Designing an antibody Fv against a bacterial nucleotidyltransferase

The target is a bacterial nucleotidyltransferase, or possibly one domain of it: MHPLIETHRDELKALALRFRVRSIKVFGSMARDDGDESSDVDLLVEAEPGTSGFVLGEMQMEAQDLLGRPVDLVTPAALHPLVRARVLDEARSL

The starting Fv, with its heavy chain (HC) and light chain (LC) each numbered sequentially: VH: QVQLQQSGPRLVRPSQTLSLTCAISGDSTNIRYLAVSWIRQSPSRGLEWLGRTLYFYSWTNDYAVSVKSRITVNPDTSRNQFTLQLNSVTPEDTALYYCARDYLIGSPAPIWGQGTLVTVSS VL: QSALTQPASVSGSPGQSITISCTGTSSDIGAYDFVSWYQQHPDKAPKVLLYEVSNRPSGVSSRFSGSKSGNTASLTISGLQAEDQADYHCSSLTSSLKYVFGGGTKLTVL

Predicted complex (target, then binder):
């Protein structure tokens, strides 16, 4: 897990609770610890049923402000089948 | 804003290699993961998916069984381009050829190129 | 593996609603929610009308809607207009992660 994520682990967990997501995981370069200063942060969330795209968009913006990096925040349904199994296998819980 | 521009020869002789290029233009700097497919269209076969190159941590390819022995799709990241090579062509390979880009994360609409008519003759 | 089945032609009058079906198997239409619909006017490239069953790209009229039930996807065009006269194609991602297309449907606006 990349140090940027470890430093902000508790804040990200608090963010997830405020937005009522069931889980928040990191995938991509930040999970593999090979990201650099310009790497985006990839977050995988399981939101409660009925959570709107606006709510998830707000969470993404707050995560970007918190981390100082671009953030892609997605649900499992937003993963293309070509990569879905691989992302679900590599994703790391916070 | 994002466009796929295709180029390549219009006429190819039987037994030669057909080569086409698909260039991505517009704002693509935020796109780290992608798949580019090649599709062709002919009166006899309709629309036919040929294959795909996919970047997700590394480059991988997949091809339609019908052309698997003759096809190669290669990325050229220095030029933001993707190439299709189809070997040993016959008149049955005469078609409009398209490239298309899918996004792997999120739900943006796929984008298609304008098409290149390739005739295999003489 | 197999082409998706579409009616060869459909017709309708201006202002009517029409539906075009796209039928496959559990190995294509039924495998993922990855069905797309394309509009193609003569001598033009296909234009994406819908993707992932029901999503409309920016700039596509809300008169176009999509749905899927079992192994059949449907494109519905409401408020039919003369400019809707075109060929319509469907495609699906298969369980082997390849793509297959339907044979196309010619829509005539009477």
């Amino acid at each position: 897990m990349h140090p940027l994520i470890e430093t902000h682990r508790d804040e990200l967990k608090a963010l997830a609770l405020r937005f009522r997501v069931r889980s928040i995981k990191v995938f991509g370069s930040m999970a593999r610890d090979d990201g650099d200063e310009s790497s985006d942060v990839d977050l995988l969330v399981e939101a409660e049923p009925g959570t709107s795209g606006f709510v998830l968009g707000e969470m993404q913006m707050e995560a970007q402000d918190l981390l100082g990096r671009p953030v892609d925040l997605v649900t499992p349904a937003a993963l293309h089948p070509l990569v879905r199994a691989r992302v679900l296998d590599e994703a790391r819980s916070l | 804003q994002v466009q796929l521009q295709q180029s390549g020869p219009r006429l190819v002789r039987p037994s030669q290699t057909l080569s086409l290029t698909c260039a991505i233009s517009g704002d693509s700097t935020n796109i780290r993961y992608l798949a580019v497919s090649w599709i062709r269209q002919s009166p006899s076969r309709g629309l036919e998916w040929l294959g795909r190159t996919l970047y997700f941590y590394s480059w991988t390819n997949d091809y339609a069984v019908s052309v698997k022995s003759r096809i190669t799709v290669n990325p050229d990241t220095s030029r933001n381009q993707f190439t299709l090579q189809l070997n040993s062509v016959t008149p049955e390979d005469t078609a409009l050829y398209y490239c298309a880009r899918d996004y792997l994360i999120g739900s943006p609409a796929p984008i298609w190129g304008q098409g290149t008519l390739v005739t295999v003759s003489s | 593996q197999s082409a998706l089945t579409q009616p060869a032609s459909v017709s309708g009058s201006p202002g009517q609603s029409i539906t075009i079906s796209c039928t496959g198997t559990s190995s294509d239409i039924g495998a993922y929610d990855f069905v797309s619909w394309y509009q193609q006017h003569p001598d033009k490239a296909p234009k994406v009308l819908l993707y992932e069953v029901s999503n409309r790209p920016s700039g596509v009229s809300s008169r176009f809607s999509g749905s899927k039930s079992g192994n059949t996807a449907s494109l519905t065009i409401s408020g039919l207009q003369a400019e809707d006269q075109a060929d319509y194609h469907c495609s699906s991602l298969t369980s082997s992660l390849k793509y297959v297309f339907g044979g196309g449907t010619k829509l005539t606006v009477l």

All structures and binding outcomes described here are computed predictions, not measurements.

What does HC L54Y+Y55L do to the starting design? The modelled interface improves, and this variant becomes the parent sequence. In CDR-H2, the new tyrosine rests against target L82 as the leucine did, while position 55 has no lasting target contact in either form. HC Y57 trades a hydrogen bond to the backbone of target G28 for one to target R32, HC I105 gains contact with target D72 and L79, and HC L104 leaves target L82. The benefit may lie in this resettling, but neither mutation can be credited alone.

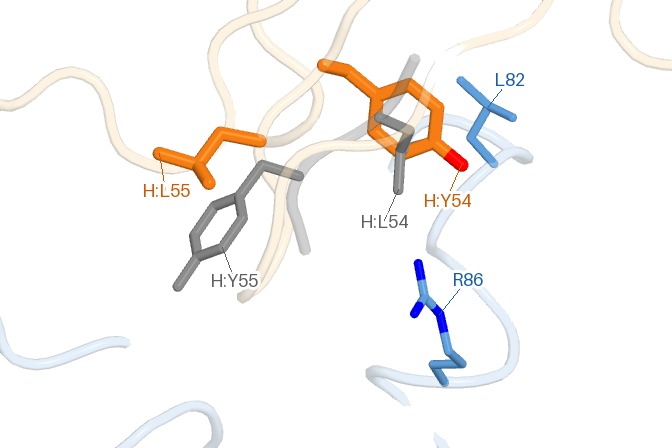
HC L54Y+Y55L near target L82 and R86, with old side chains in gray, new ones in orange and target residues in blue. Only one of the repeated predictions is pictured each time, with dashes for its possible hydrogen bonds; the discussion ignores those that don't recur across predictions.

What happens with HC N30D, in CDR-H1? Predicted affinity is much lower. The original asparagine only grazes target D40, and with aspartate there the antibody cannot be placed on the target with confidence. Since the two side chains are almost the same size, repulsion from the negative charge of target D40 is a plausible cause.

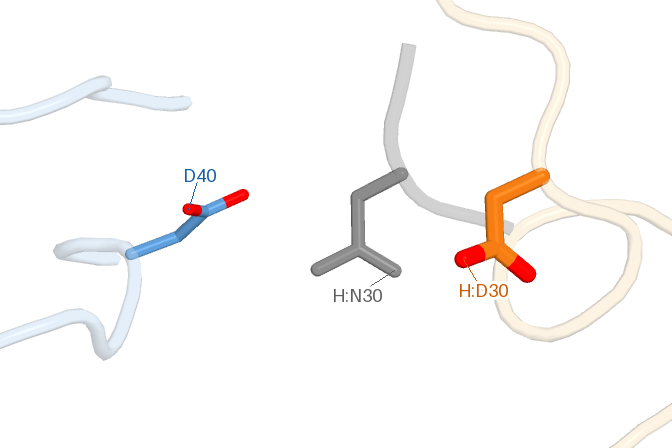
HC N30D overlaid on the parent pose, beside target D40.

How does HC F56T + LC Y99R fare? It brings a large predicted loss. In the parent sequence, HC F56 in CDR-H2 lies against target V83, R86 and V87, and LC Y99 in CDR-L3 hydrogen-bonds to target H80. Threonine offers much less nonpolar surface than phenylalanine, and arginine introduces a positive charge. Either could be responsible, and the variant has no reliable pose to inspect.

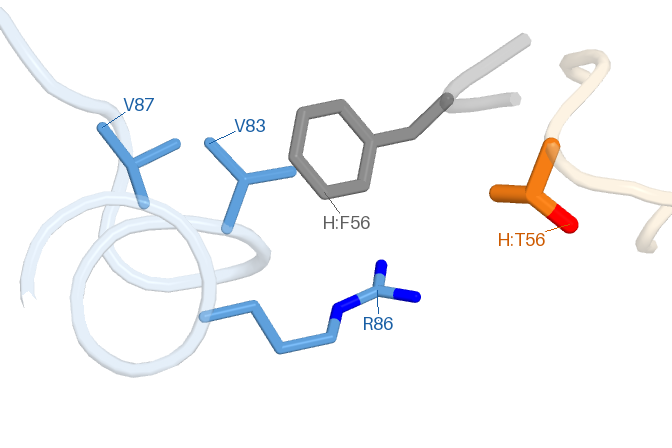
HC F56T overlaid on the parent pose, with target V83, R86 and V87.

What comes of adding positive charges with HC Y57K+I105R? Predicted affinity is about the same, and the parent sequence is kept. In CDR-H3, arginine preserves the isoleucine's contact with target D72 and V74, exchanges target L79 for F27, and forms salt bridges with target D42 and D72. In CDR-H2, lysine still touches target R32 but lacks the tyrosine's hydrogen bonds to target R32 and E90. Elsewhere, HC R32 and Y33 let go of target D42, while new hydrogen bonds join HC Y33 to target D40 and HC Y54 to target R86. The gains and losses appear to cancel.

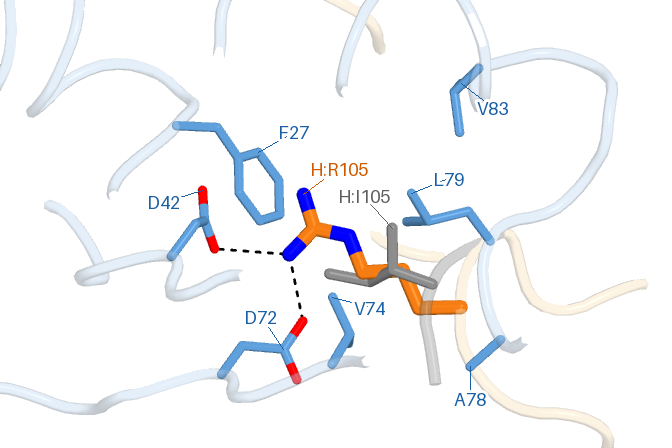
HC I105R among target residues including F27, D42, D72 and V74.

What is the effect of HC R32L+Y57H? The pair is expected to reduce affinity. HC R32, in CDR-H1, forms salt bridges with target D40, D42 and D72, whereas the uncharged leucine finds no stable partner. Histidine at HC 57 stays against target R32 without the hydrogen bonds to that residue and target E90, and HC I105 shifts from target D72 to F27. Leaving the acidic cluster without its arginine is a likely cost, though both mutations remove polar contacts.

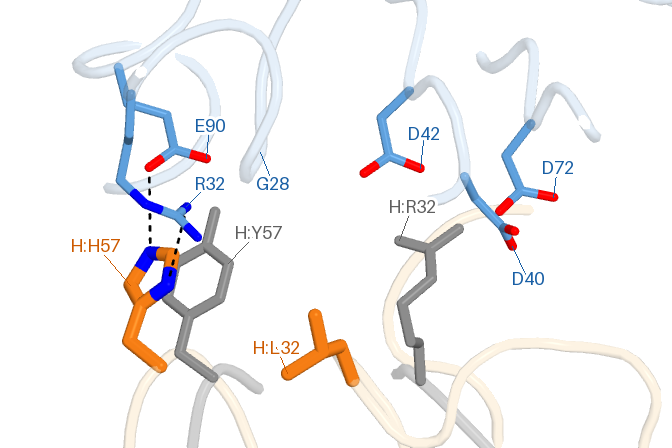
HC R32L+Y57H with target G28, R32, D40, D42, D72 and E90.

How does the design respond to LC Y32F+L93I? The modelled interface deteriorates sharply. In the parent sequence, LC Y32 in CDR-L1 sits against target P81, and LC L93 in CDR-L3 against target H80 and P81. The mutations only remove a hydroxyl and move a branch point, yet no dependable binding arrangement emerges. The fit around the proline may be sensitive to shape, but the contacts do not show which change matters.

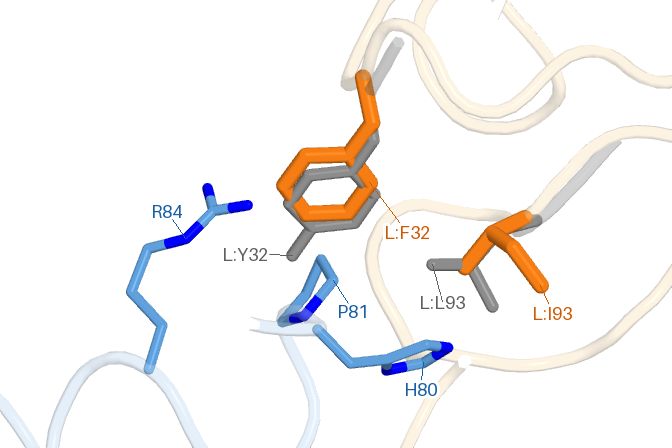
LC Y32F+L93I overlaid on the parent pose, with target H80, P81 and R84.

What about HC N30E+L104Y? This variant is predicted to diminish binding greatly, and its position on the target is uncertain. HC L104, in CDR-H3, normally makes a backbone-to-backbone hydrogen bond with target H80 and nestles against target H80 and V83, where tyrosine may be too bulky. Glutamate at HC 30 also puts a negative charge near target D40, as aspartate did, so the loss cannot be assigned to the tyrosine alone.

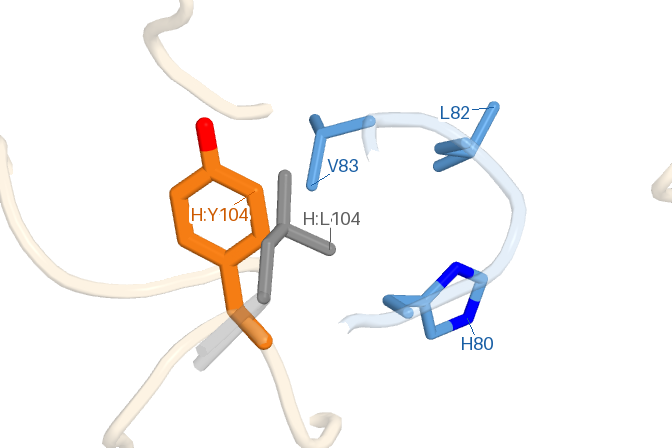
HC L104Y overlaid on the parent pose, with target H80, L82 and V83.

Where does HC F56Y+Y57S lead? It leads to a large predicted loss, with no trustworthy pose. The first mutation adds a hydroxyl to the ring that covers target V83, R86 and V87. The second leaves a side chain probably too short to hydrogen-bond with target R32 and E90. Either could unsettle CDR-H2.

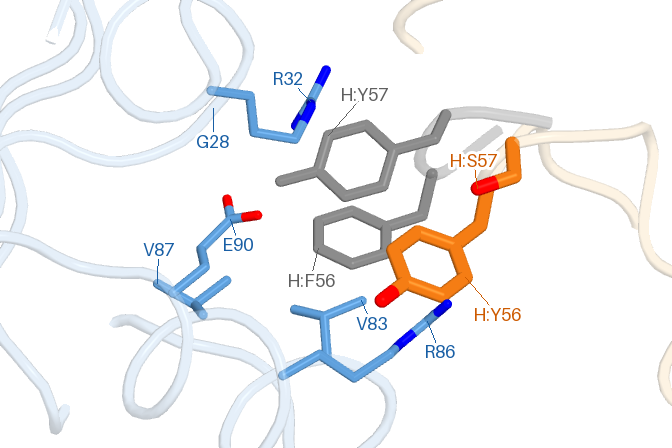
HC F56Y+Y57S overlaid on the parent pose, with target residues including R32, V83, R86, V87 and E90.

What if side chains are trimmed with HC R32A + LC Y32G? Predicted affinity is lower. Alanine gives up the salt bridges to target D40, D42 and D72, and glycine gives up the contact with target P81. HC Y57 also loses its hydrogen bond to target R32 and LC L93 its contact with target H80, although HC L104 regains target L82. Both variants lacking HC R32 fall behind, which suggests that its charge matters, but neither tests it alone.

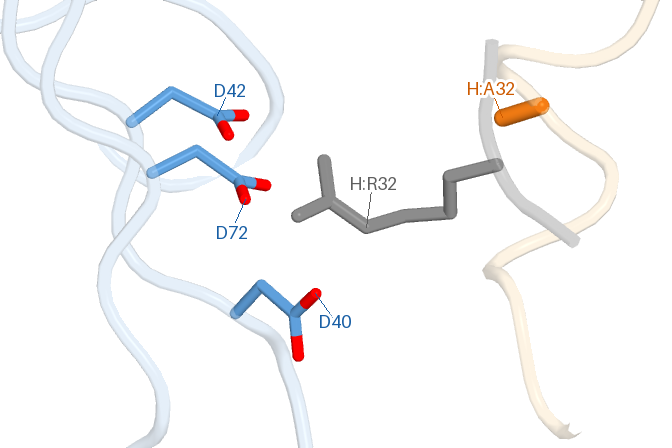
HC R32A with target D40, D42 and D72.

What does HC F56M do by itself? It is expected to reduce affinity severely, and the complex can no longer be modelled with confidence. Methionine is hydrophobic, but flexible and without a flat ring. The patch formed by target V83, R86 and V87 therefore seems to favor the particular shape of phenylalanine, a reading consistent with the paired variants that put threonine or tyrosine here.

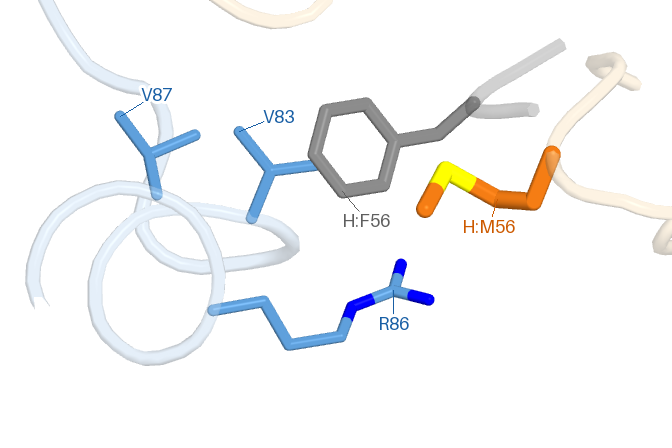
HC F56M overlaid on the parent pose, with target V83, R86 and V87.

How does LC L97G, in CDR-L3, compare with the parent sequence? Predicted binding is essentially unchanged, and the mutation is not adopted. Leucine leans on target P81 and L82, whereas glycine only brushes the latter. This packing apparently contributes little, so a visible contact need not be an important one.

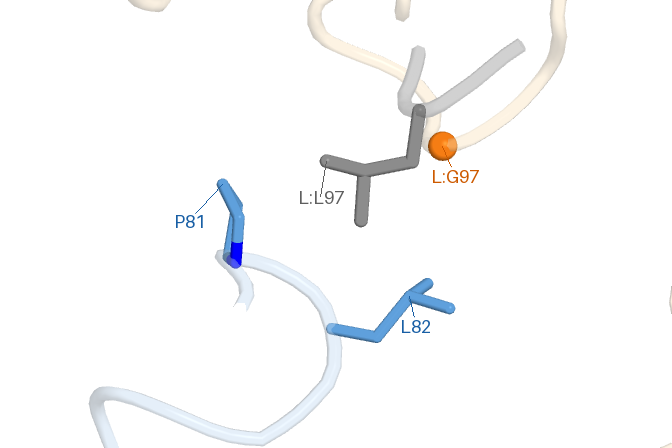
LC L97G beside target P81 and L82.

What follows from HC I31T + LC F34Y? The pair is predicted to boost binding and is carried into the parent sequence. HC 31, in CDR-H1, has no persistent target contact as either residue. In CDR-L1, tyrosine keeps the phenylalanine's packing against target H80 and P81, and elsewhere HC L104 picks up target L82. Both mutations add a hydroxyl, but no new hydrogen bond to the target appears, and the contacts leave the gain largely unexplained.

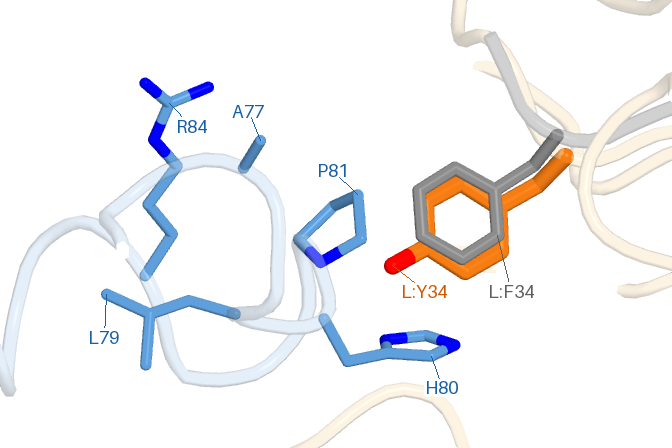
LC F34Y with target A77, L79, H80, P81 and R84.

What does HC L104S do to this parent sequence? Predicted affinity is far lower, and no convincing pose is found. The leucine packs against target H80, L82 and V83 while its backbone bonds to that of H80. Serine could in principle make the same backbone bond, so the result points to the side chain. A medium-sized nonpolar group may be needed to seat the loop.

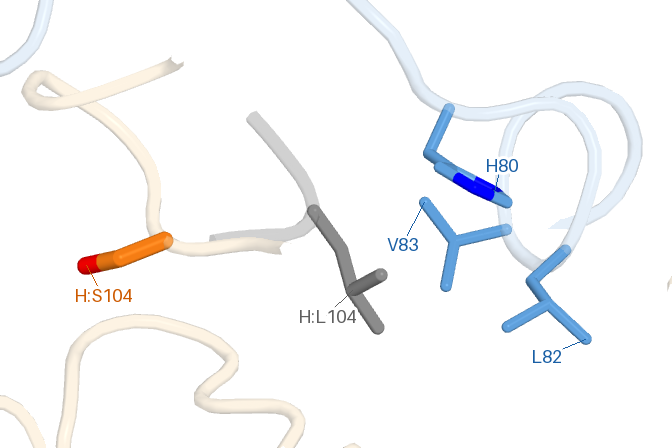
HC L104S overlaid on the parent pose, with target H80, L82 and V83.

And HC I105V, one position along? The modelled interface holds about level, so the parent sequence stays. Isoleucine here touches target D72 and L79, and valine touches target V74 and L79. This site seems adaptable, since it accepts a smaller branched residue and also accommodated arginine in a paired variant.

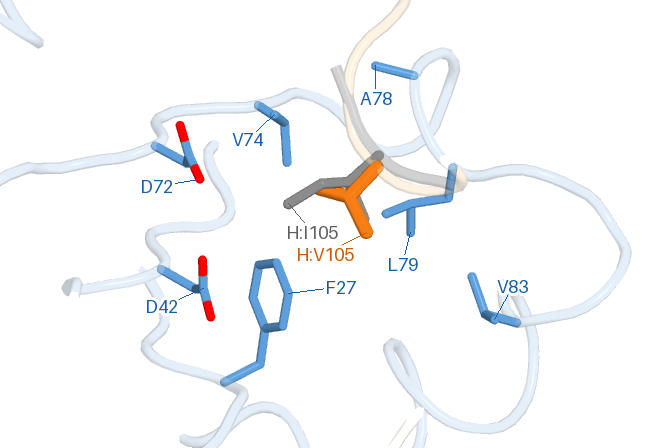
HC I105V among target residues including D72, V74 and L79.

What is the result of HC Y103E, also in CDR-H3? It is expected to enhance affinity, and the variant becomes the parent sequence. Neither tyrosine nor glutamate makes sustained contact with the target. Elsewhere, HC Y57 recovers its hydrogen bond to the backbone of target G28, and HC L104 loses target L82. An indirect effect on loop shape or charge balance is possible, but the contacts do not establish a cause.

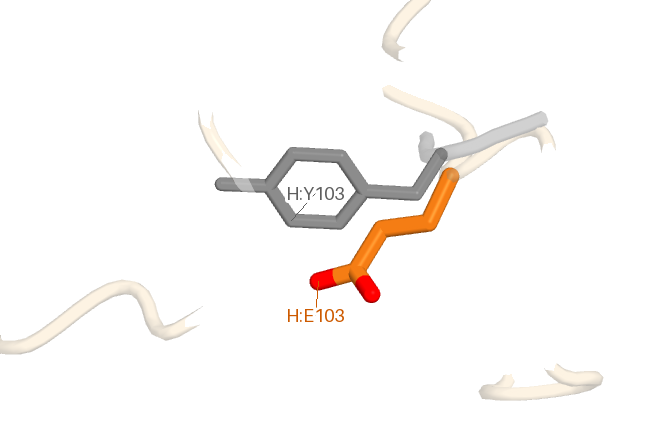
HC Y103E, with no target residue close enough to be drawn.

How does HC A35F, in CDR-H1, turn out? The modelled interface deteriorates. Alanine has no regular target contact, whereas phenylalanine reaches target H80, and HC L104 regains target L82. These added contacts do not account for the loss. One possibility is that the ring crowds the antibody residues already gathered around the histidine.

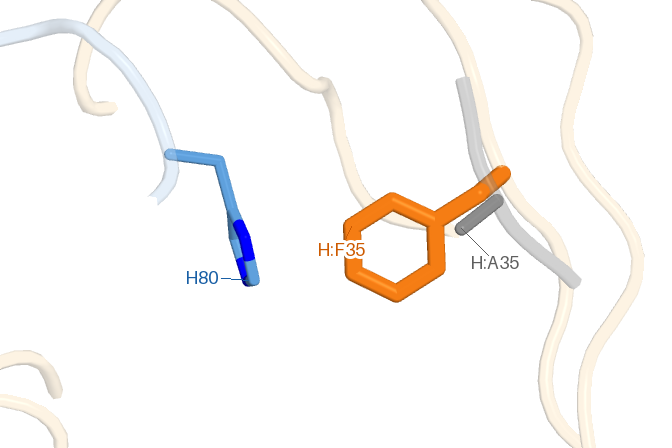
HC A35F beside target H80.

What do the larger side chains of HC S58R+S107F bring? They bring a predicted loss. HC 58, in CDR-H2, engages the target as neither serine nor arginine. In CDR-H3, HC S107 only skims target A78, while phenylalanine settles against target A77 and A78. The extra packing does not explain the outcome, and either mutation could carry the cost.

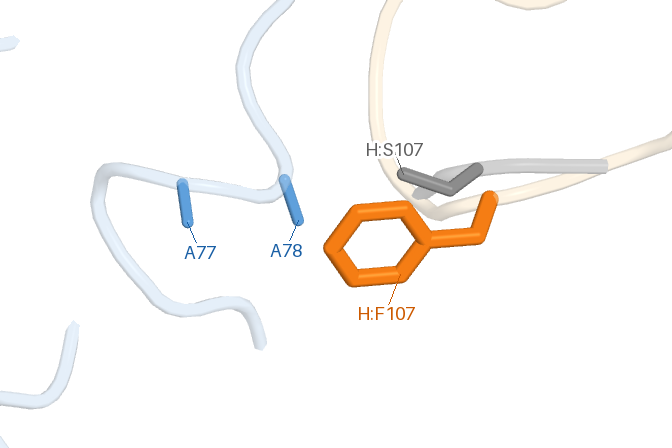
HC S107F with target A77 and A78.

What happens with LC Y99A? Predicted affinity stays about where it was, and the parent sequence is retained. Alanine loses the tyrosine's hydrogen bond to target H80 and makes no lasting contact in its place, so that bond appears dispensable. This suggests that the earlier loss with HC F56T + LC Y99R came from replacing the phenylalanine or introducing arginine, although the parent sequence has since changed.

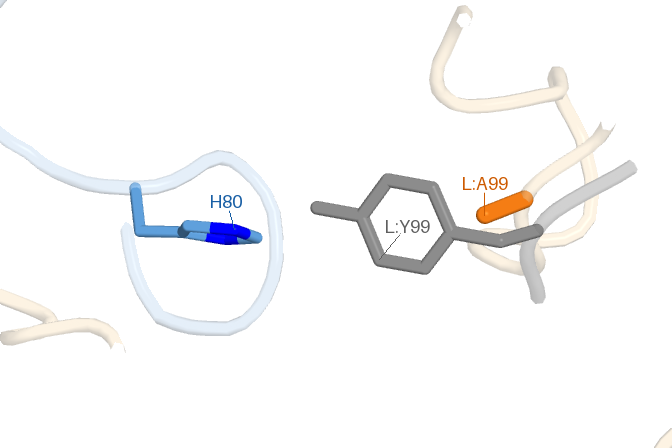
LC Y99A beside target H80.

Which design comes out of these comparisons? The best carries HC I31T+L54Y+Y55L+Y103E and LC F34Y. It shows a large predicted gain over the start, with moderate confidence in the modelled interface.

Its sequence is: VH: QVQLQQSGPRLVRPSQTLSLTCAISGDSTNTRYLAVSWIRQSPSRGLEWLGRTYLFYSWTNDYAVSVKSRITVNPDTSRNQFTLQLNSVTPEDTALYYCARDELIGSPAPIWGQGTLVTVSS VL: QSALTQPASVSGSPGQSITISCTGTSSDIGAYDYVSWYQQHPDKAPKVLLYEVSNRPSGVSSRFSGSKSGNTASLTISGLQAEDQADYHCSSLTSSLKYVFGGGTKLTVL

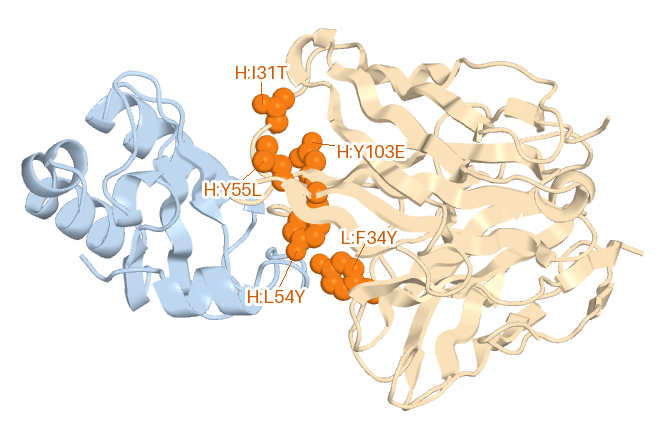
The whole final complex, with the target in pale blue, the binder in pale orange and side chains that differ from the start as orange spheres.

What, then, does this target want from a binder? The predictions favor closely fitted side chains along target H80 to V87. The clearest cases, each supported by a single mutation, are phenylalanine at HC 56, against target V83, R86 and V87, and leucine at HC 104, against target H80 and V83. CDR-H3 also makes backbone hydrogen bonds from HC L104 to target H80 and from HC G106 to target A78. LC Y32, Y34 and L93 surround target P81, and HC R52 and Y54 meet target L82. Paired mutations support keeping the tyrosines and leucine there.

On the polar part of the site, the predictions favor arginine at HC 32, facing target D40, D42 and D72, and tyrosine at HC 57, hydrogen-bonding to target E90 and the G28 backbone. Both preferences rest on paired mutations. HC Y33 adds a hydrogen bond to target D42 but is untested. Away from direct contact, glutamate is preferred to tyrosine at HC 103, and within the interface HC 105, LC 97 and LC 99 each tolerate a smaller residue.

The predictions argue against a negative charge at HC 30, against replacing HC F56 or L104, and against assuming that conservative changes around target P81 are harmless. They also disfavor a bulky ring at HC 35, where more contact comes with lower predicted affinity.